# Side-chain chemistry of a minibinder against ribonuclease VapC

The site on this archaeal ribonuclease VapC posed a problem of mixed chemistry. Leucines and valines from helices and adjoining loops lay among charged side chains and exposed glycine backbone, and a small helical binder had to accommodate them all on one face.

Target sequence: MKKLIDTSALVENLRRGVLEEGALSVITLIEVLRGVSEGKRESVKSLLEESYAILGIDNRVVLAYCELYSELRKRGELVPDADLLVAATALAHGLTLVTKDRHFERLEKYGLKLELRS

Starting binder, 71 residues: SEEEKRRLEQEAKRKLRAGEKKARAIKETGDKKADRAAQAIIRFFKIMLLLAKTEEQYRVVIAILEKFFAQ

Co-folded model of the target and the binder:
Amino acid sequence: MKKLIDTSALVENLRRGVLEEGALSVITLIEVLRGVSEGKRESVKSLLEESYAILGIDNRVVLAYCELYSELRKRGELVPDADLLVAATALAHGLTLVTKDRHFERLEKYGLKLELRS
Amino acid sequence: SEEEKRRLEQEAKRKLRAGEKKARAIKETGDKKADRAAQAIIRFFKIMLLLAKTEEQYRVVIAILEKFFAQ
């Protein structure tokens, strides 16, 4: 397991029928499920959990988040909390973040490995 | 139209069931690597089908299923 696939990349993969192995943050799981009708949520959740490793917000992610938040606040470069938690998850687990969102580029100087997609 | 969307949804479900039958045949061969790959593909298509909302999305599901399973 080498990749953390964010919501933007996952949705694009599903739209195009591209199967890609990796992990998802629990934030990505939530973002997908909140857009799913009530009758389908349990099924989609189970299938995602079977297809990807789901990574929660454990102690390492908490500490990585706080470090990133502090640095970004000092520089006036804060990003939304959901994006920051996803980046912190990638950092805490040593994974490459796969995303379409350019906002993550500024986090590379803090050690984030990034695969940016167009 | 709503009728065309329903027709495409039923076609996608039929093709997925045919794909599941082929995956079951692979499982019965005892080839564990092929079985894991087939199950991953089936799960991915189930997600795509559950998330599909438009005629275009159902057509994409059908096209990709045909590519993988030749149904």

All structures and changes in binding described here were predicted by computation, and none was observed in an experiment.

## Ala52Leu

The first candidate carried Ala52Leu, and its modelled interaction was much weaker than that of the starting design. Ala52, in the binder loop after helix 2, had only grazed the target's Lys40, and leucine found no lasting contact. The loop may have had trouble housing a larger side chain, but the contacts did not explain so large a loss.

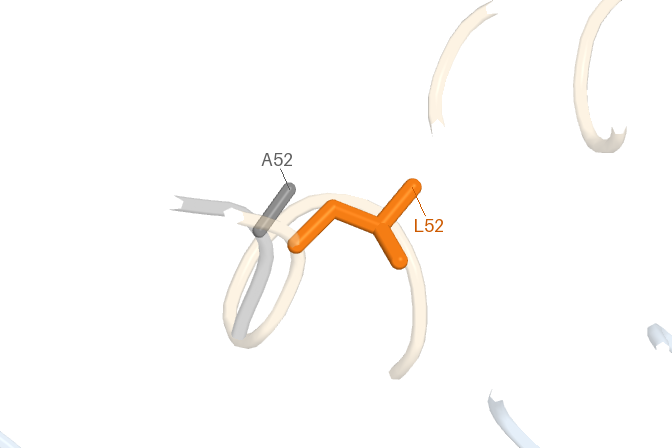
Ala52Leu, with the old side chain in gray and the new one in orange; target residues, blue in the close-ups, are too distant to appear here. The close-ups each come from a single predicted structure, whose polar contacts are dashed; the text counts only contacts that most of the models share.

## Leu51Met

Leu51Met, at the end of binder helix 2, strengthened the modelled interaction. Leucine had rested against the target's Val44 alone, whereas methionine also reached Leu14 and Val32. Its longer, unbranched side chain probably threaded farther among these nonpolar residues. This candidate became the best design so far.

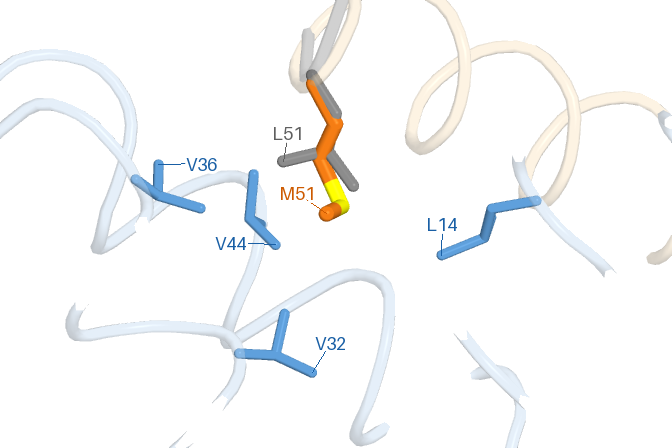
Leu51Met beside target residues Leu14, Val32, Val36 and Val44.

## Arg43Ser/Met51His

With Arg43Ser/Met51His, the modelled interaction became much weaker, and the binder could not be placed reliably. Its Arg43 had lain against the target's Leu47 and Glu50, and its Met51 against Leu14, Val32 and Val44. Serine would lack arginine's reach, and histidine would bring a polar ring into a greasy cluster. Either could have been responsible, and neither was kept.

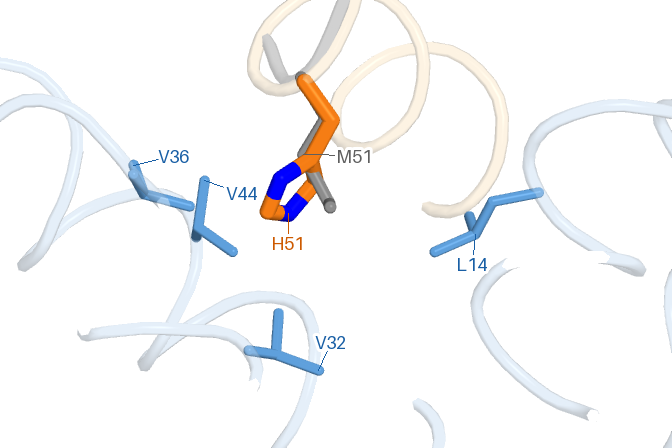
Met51His, superimposed on the earlier design's pose, with target residues Leu14, Val32, Val36 and Val44.

## Leu50Glu/Gln57Trp

Leu50Glu/Gln57Trp greatly weakened the modelled interaction and left the binding geometry uncertain. The binder's Leu50 had covered the target's Lys40, Ser43 and Val44, with a backbone hydrogen bond to Lys40, while Gln57 on binder helix 3 had only brushed target Arg15. Burying a carboxylate beside a valine was plausibly costly even with a lysine nearby, although the bulky tryptophan may have contributed.

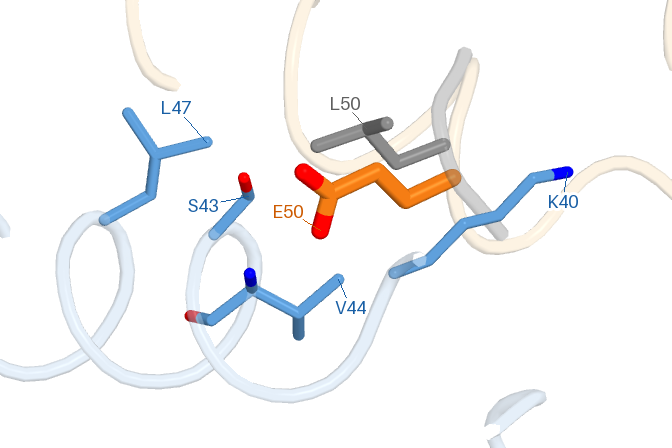
Leu50Glu, overlaid on the earlier design's pose, with target residues Lys40, Ser43, Val44 and Leu47.

## Phe44Thr/Met51Val

The next candidate, Phe44Thr/Met51Val, gave a far weaker modelled interaction. On binder helix 2, Phe44 had spanned the target's Leu14, Gly17, Val18 and Leu19, of which threonine retained only Leu19. Valine at binder position 51 held on to target Val44 but lost Leu14 and Val32. Both short, branched replacements apparently left nonpolar surface uncovered, and the pair was dropped.

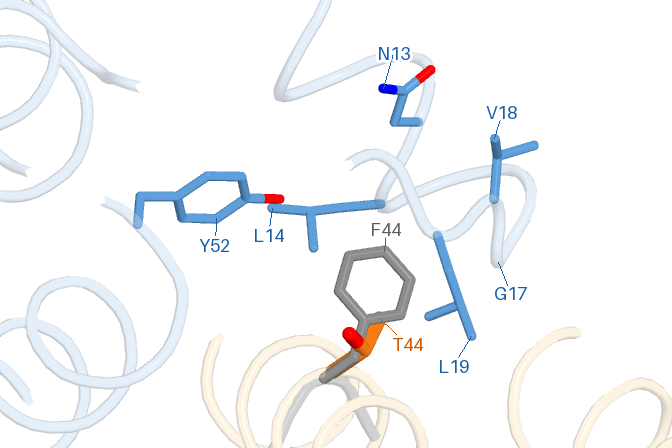
Phe44Thr with target residues Asn13, Leu14, Gly17, Val18, Leu19 and Tyr52.

## Arg43Leu/Lys53His

Arg43Leu/Lys53His made the modelled interaction much weaker, with no dependable bound arrangement. Leucine removed a positive charge from beside the target's Glu50, and histidine replaced a binder loop lysine that had hydrogen-bonded to the backbone of target Gly35. Long, basic side chains may have suited both places, but their effects could not be separated.

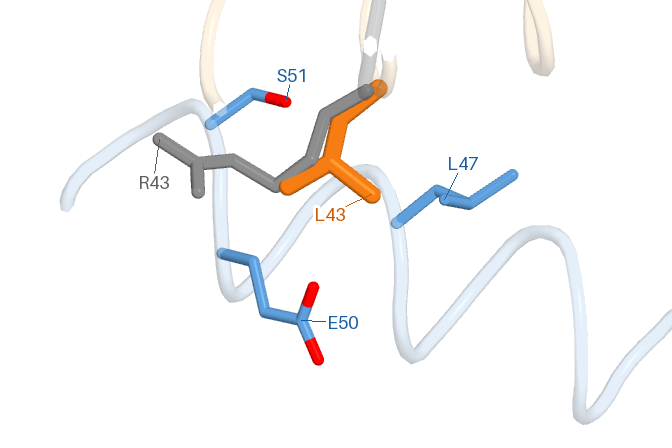
Arg43Leu near target residues Leu47, Glu50 and Ser51.

## Leu65Ile

The modelled interaction grew stronger with Leu65Ile. Neither side chain at this position on binder helix 3 made sustained contact with the target. Elsewhere, however, binder Ile41 gained contact with target Leu19, and binder Met51 with target Val36. A change in the packing of the binder's own helices may have adjusted how helix 2 was presented. Ile65 joined Met51 in the best design so far.

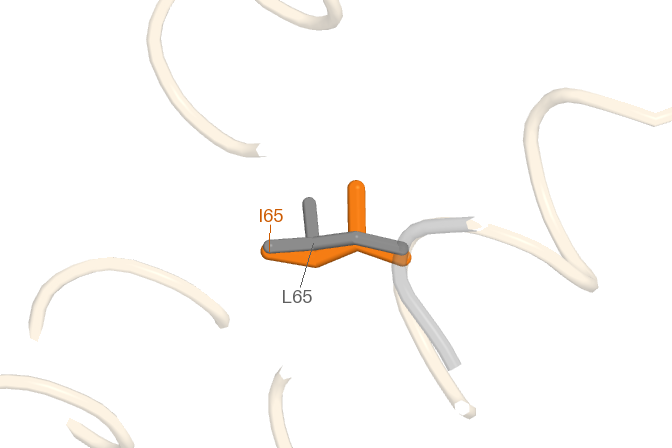
Leu65Ile, with no target residue near enough to be shown.

## Ile47Glu

Ile47Glu sharply weakened the modelled interaction, and no trustworthy placement of the binder emerged. From binder helix 2, Ile47 had nestled among the target's Leu14, Leu47 and Leu48. Glutamate there would have to shed water with only hydrocarbon to receive its charge, a likely reason for the loss. Isoleucine stayed.

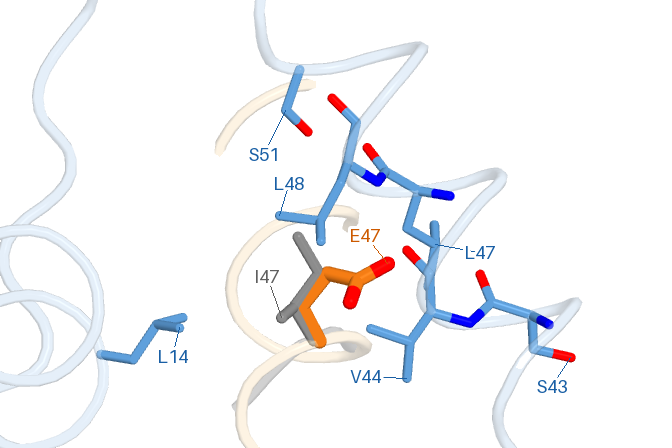
Ile47Glu, placed on the earlier design's pose, among target residues including Leu14, Val44, Leu47 and Leu48.

## Leu50Tyr/Ile64Gln

For Leu50Tyr/Ile64Gln, the modelled interaction was weaker than in the best design so far. Tyrosine kept leucine's packing against the target's Lys40, Ser43 and Val44 and added Leu47, but the backbone hydrogen bond to Lys40 disappeared. The binder's Met51 also lost target Val36 and Val44. Glutamine, on binder helix 3, still lay against target Gly17. The larger ring may have displaced the end of helix 2, though neither mutation was tested alone.

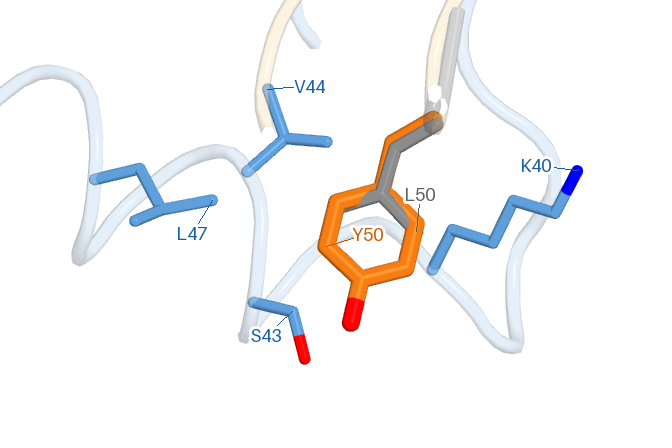
Leu50Tyr against target residues Lys40, Ser43, Val44 and Leu47.

## Met48Ile

Met48Ile weakened the modelled interaction and was not carried forward. Methionine had extended from binder helix 2 to the target's Leu14 and Gly17, whereas isoleucine met only Leu14. Since both side chains are hydrophobic, the difference probably lay in shape, with the shorter, branched one unable to reach the target loop.

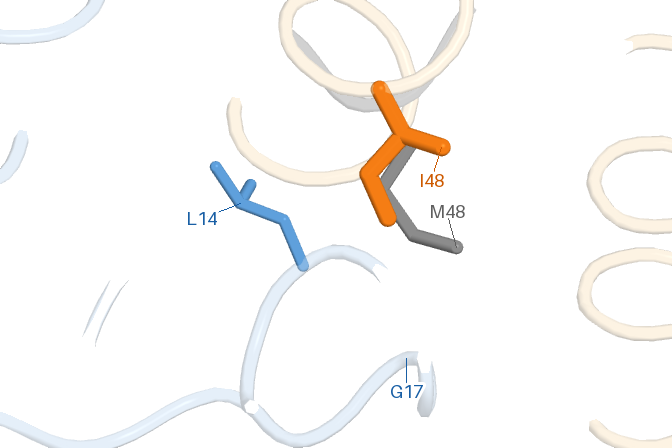
Met48Ile with target residues Leu14 and Gly17.

## Phe44Val/Leu50Asp

Phe44Val/Leu50Asp produced a much weaker modelled interaction, and the binder's position was unresolved. Valine replaced the ring that had covered the target's Leu14 and its loop from Gly17 to Leu19, and aspartate put a charge where leucine had met target Val44. Losing nonpolar packing in both regions at once was a plausible cause.

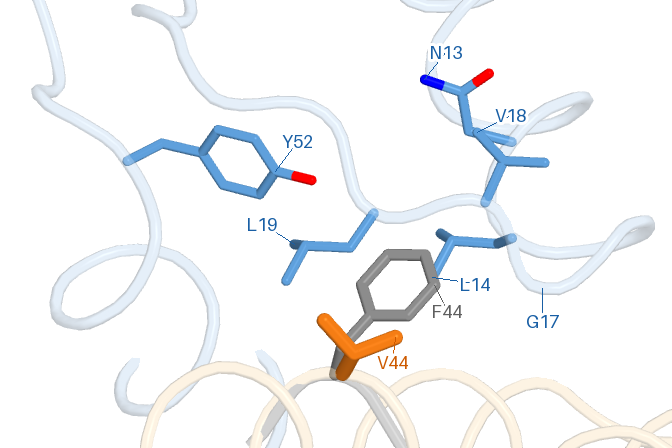
Phe44Val, mapped onto the earlier design's pose, with target residues including Leu14, Gly17, Val18 and Leu19.

## Ile41His/Ile64Thr

Ile41His/Ile64Thr yielded a stronger modelled interaction. Histidine on binder helix 2 lay against the target's Leu19, and threonine on helix 3 against its Gly17, just as the isoleucines had. More polar side chains may have suited the interface rim, but the unchanged contacts neither explained the gain nor assigned it to one mutation. Both were carried into the best design so far.

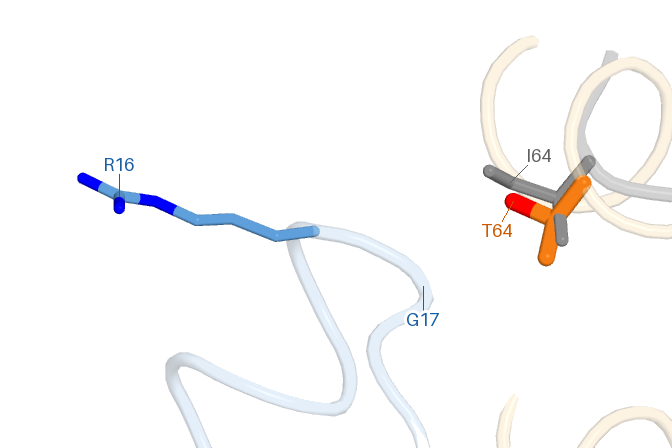
Ile64Thr beside target residues Arg16 and Gly17.

## Gln57Ile

Gln57Ile left the modelled interaction about the same. Isoleucine on binder helix 3 settled against the target's Arg15, which glutamine had only skimmed. Closer contact with this flexible, charged side chain evidently added little, and glutamine was retained.

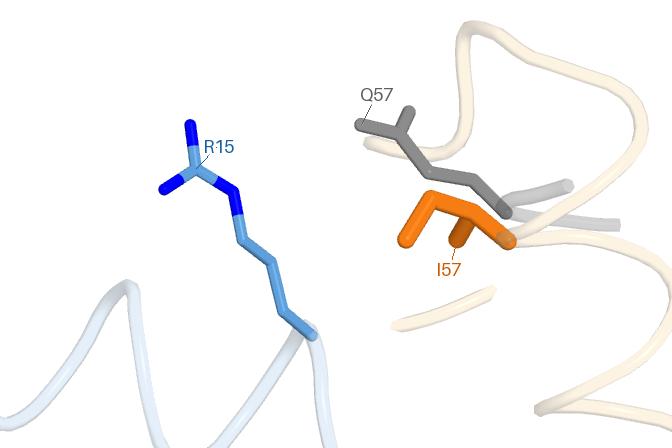
Gln57Ile next to target residue Arg15.

## Ala40Gly

With Ala40Gly, the modelled interaction was essentially unchanged. Both residues made only glancing contact from binder helix 2 to the target's Leu19, suggesting that the methyl group contributed little to the interface. The mutation was not kept.

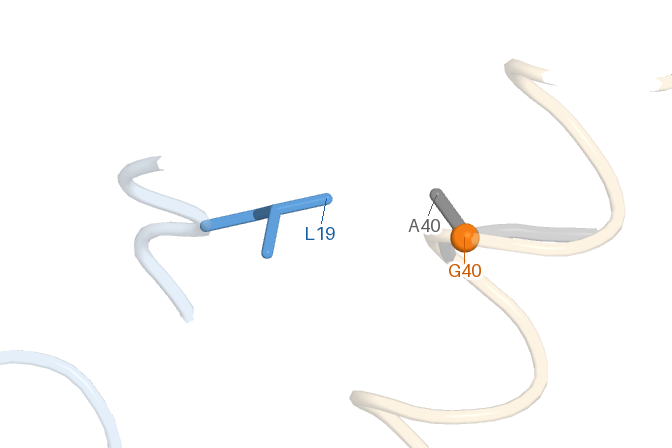
Ala40Gly near target residue Leu19.

## Glu4Leu/His41Tyr

Glu4Leu/His41Tyr made no appreciable difference to the modelled interaction. Position 4, on binder helix 1, had no persistent target contact in either form, and tyrosine leaned on the target's Leu19 as histidine had. Either ring seemed adequate there, and the best design so far stood.

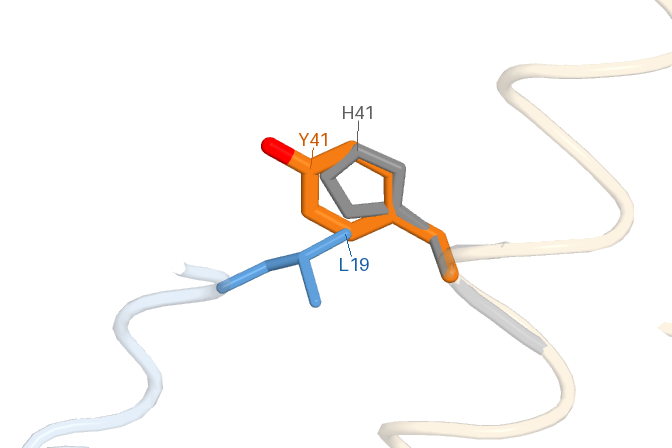
His41Tyr alongside target residue Leu19.

## Thr64Ser

The modelled interaction held roughly steady with Thr64Ser. Threonine had sat against the target's Gly17, while serine only brushed Arg16 and Gly17, and the binder's Phe44 picked up target Asn13. These small shifts may have offset each other. Threonine remained in place.

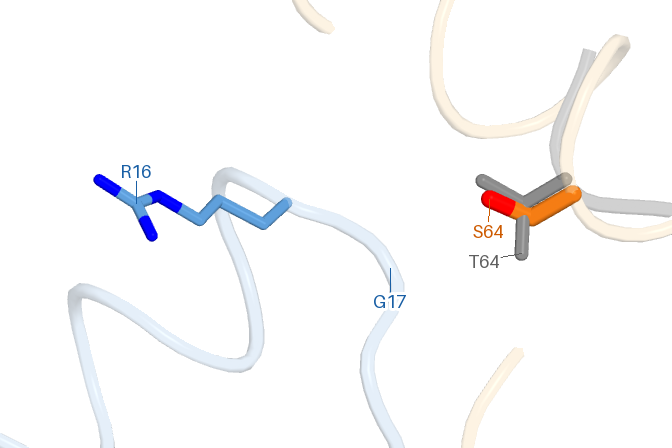
Thr64Ser with target residues Arg16 and Gly17.

## Phe44Thr

On its own, Phe44Thr weakened the modelled interaction. The ring's broad coverage of the target's Leu14, Gly17, Val18 and Leu19 shrank to marginal contact with Leu14 and Leu19, probably because threonine was too small and polar. The larger loss with Phe44Thr/Met51Val suggested that valine had also done harm, although the two candidates were built on different backgrounds.

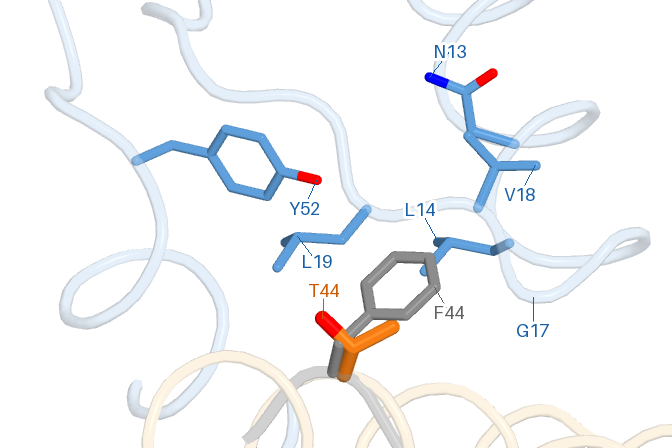
Phe44Thr amid target residues Asn13, Leu14, Gly17, Val18, Leu19 and Tyr52.

## Phe44Leu

Phe44Leu gave a modelled interaction comparable to that of the best design so far. Leucine lost the target's Leu14 but still covered Gly17, Val18 and Leu19. Set beside the threonine result, this implied that nonpolar bulk over the loop mattered more than aromaticity. Phenylalanine was retained.

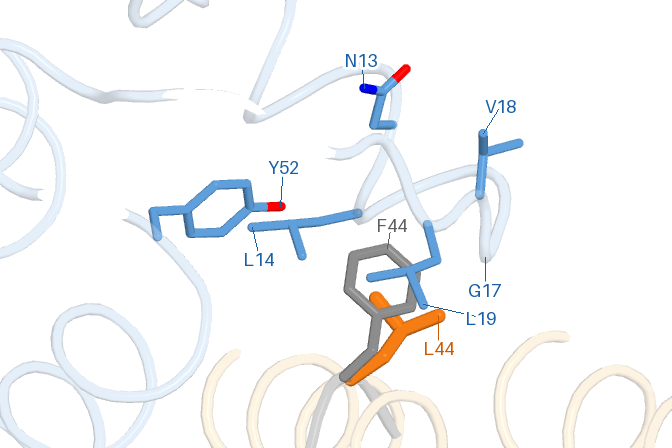
Phe44Leu with target residues including Leu14, Gly17, Val18 and Leu19.

## Ala40Gln

After Ala40Gln, the modelled interaction remained about as strong as before. Where alanine had scarcely reached the target's Leu19, glutamine lay against Leu19 and Glu21 and hydrogen-bonded to Glu21. That bond may merely have replaced similar bonds to water, and the mutation was left out.

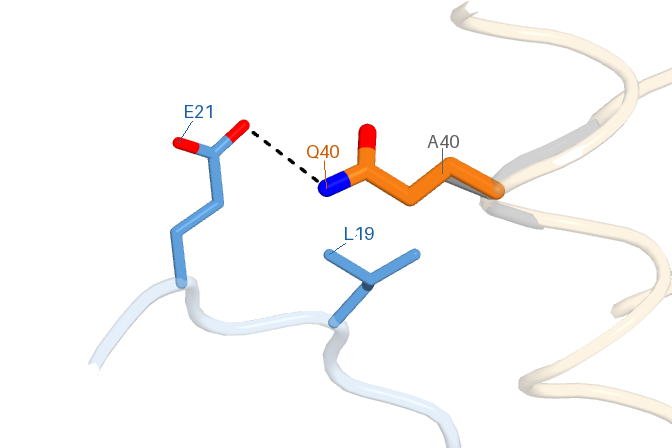
Ala40Gln beside target residues Leu19 and Glu21.

## Ile41His/Leu51Met/Ile64Thr/Leu65Ile

The best design overall combined Ile41His/Leu51Met/Ile64Thr/Leu65Ile. Its modelled interaction was much stronger than that of the starting design, and its interface was predicted with confidence.

Final sequence: SEEEKRRLEQEAKRKLRAGEKKARAIKETGDKKADRAAQAHIRFFKIMLLMAKTEEQYRVVIATIEKFFAQ

Binder helix 2 supplied most of the contacts. In the following loop, Lys53 hydrogen-bonded to the backbone of target Gly35, while Val60 and Thr64 on helix 3 rested on the target's Arg16 and Gly17, respectively.

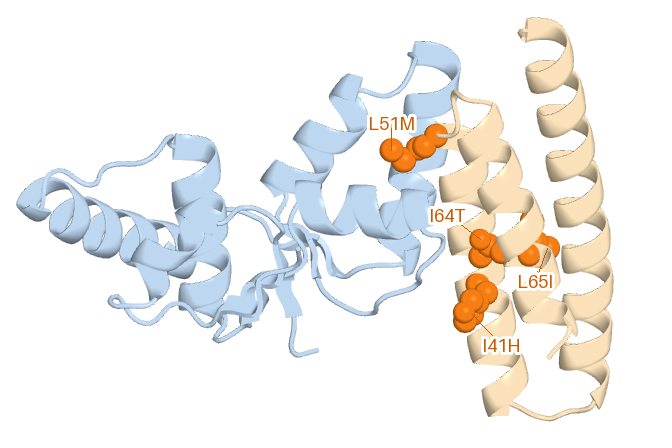
The whole final complex, with the target in pale blue, the binder in pale orange and side chains that differ from the start as orange spheres.

## What this target asked of a binder

The predictions favored a nonpolar helical face built from binder positions 44, 47, 48, 50 and 51. Position 44 needed a sizeable hydrophobe, phenylalanine or leucine, over the target loop from Gly17 to Leu19. Isoleucine suited position 47 among the target's leucines, and leucine at 50 combined packing with a backbone hydrogen bond to target Lys40. Methionine was preferred at 48 and 51, probably for its reach toward target Gly17 and into the cluster of Leu14, Val32, Val36 and Val44, respectively.

Around that face, the predictions favored isoleucine at binder position 65, away from the target, and the pairing of His41 with Thr64. They also supported keeping the binder's Arg43 and Lys53, though only on the evidence of double mutations. Binder positions 40 and 57 tolerated some change, but extra contact there brought no predicted gain. The changes to avoid were a charge at binder position 47, a small polar residue at 44 and a shorter, branched one at 48. Less certainly, because they came paired with other mutations, the predictions also disfavored acids or tyrosine at 50 and histidine or valine at 51.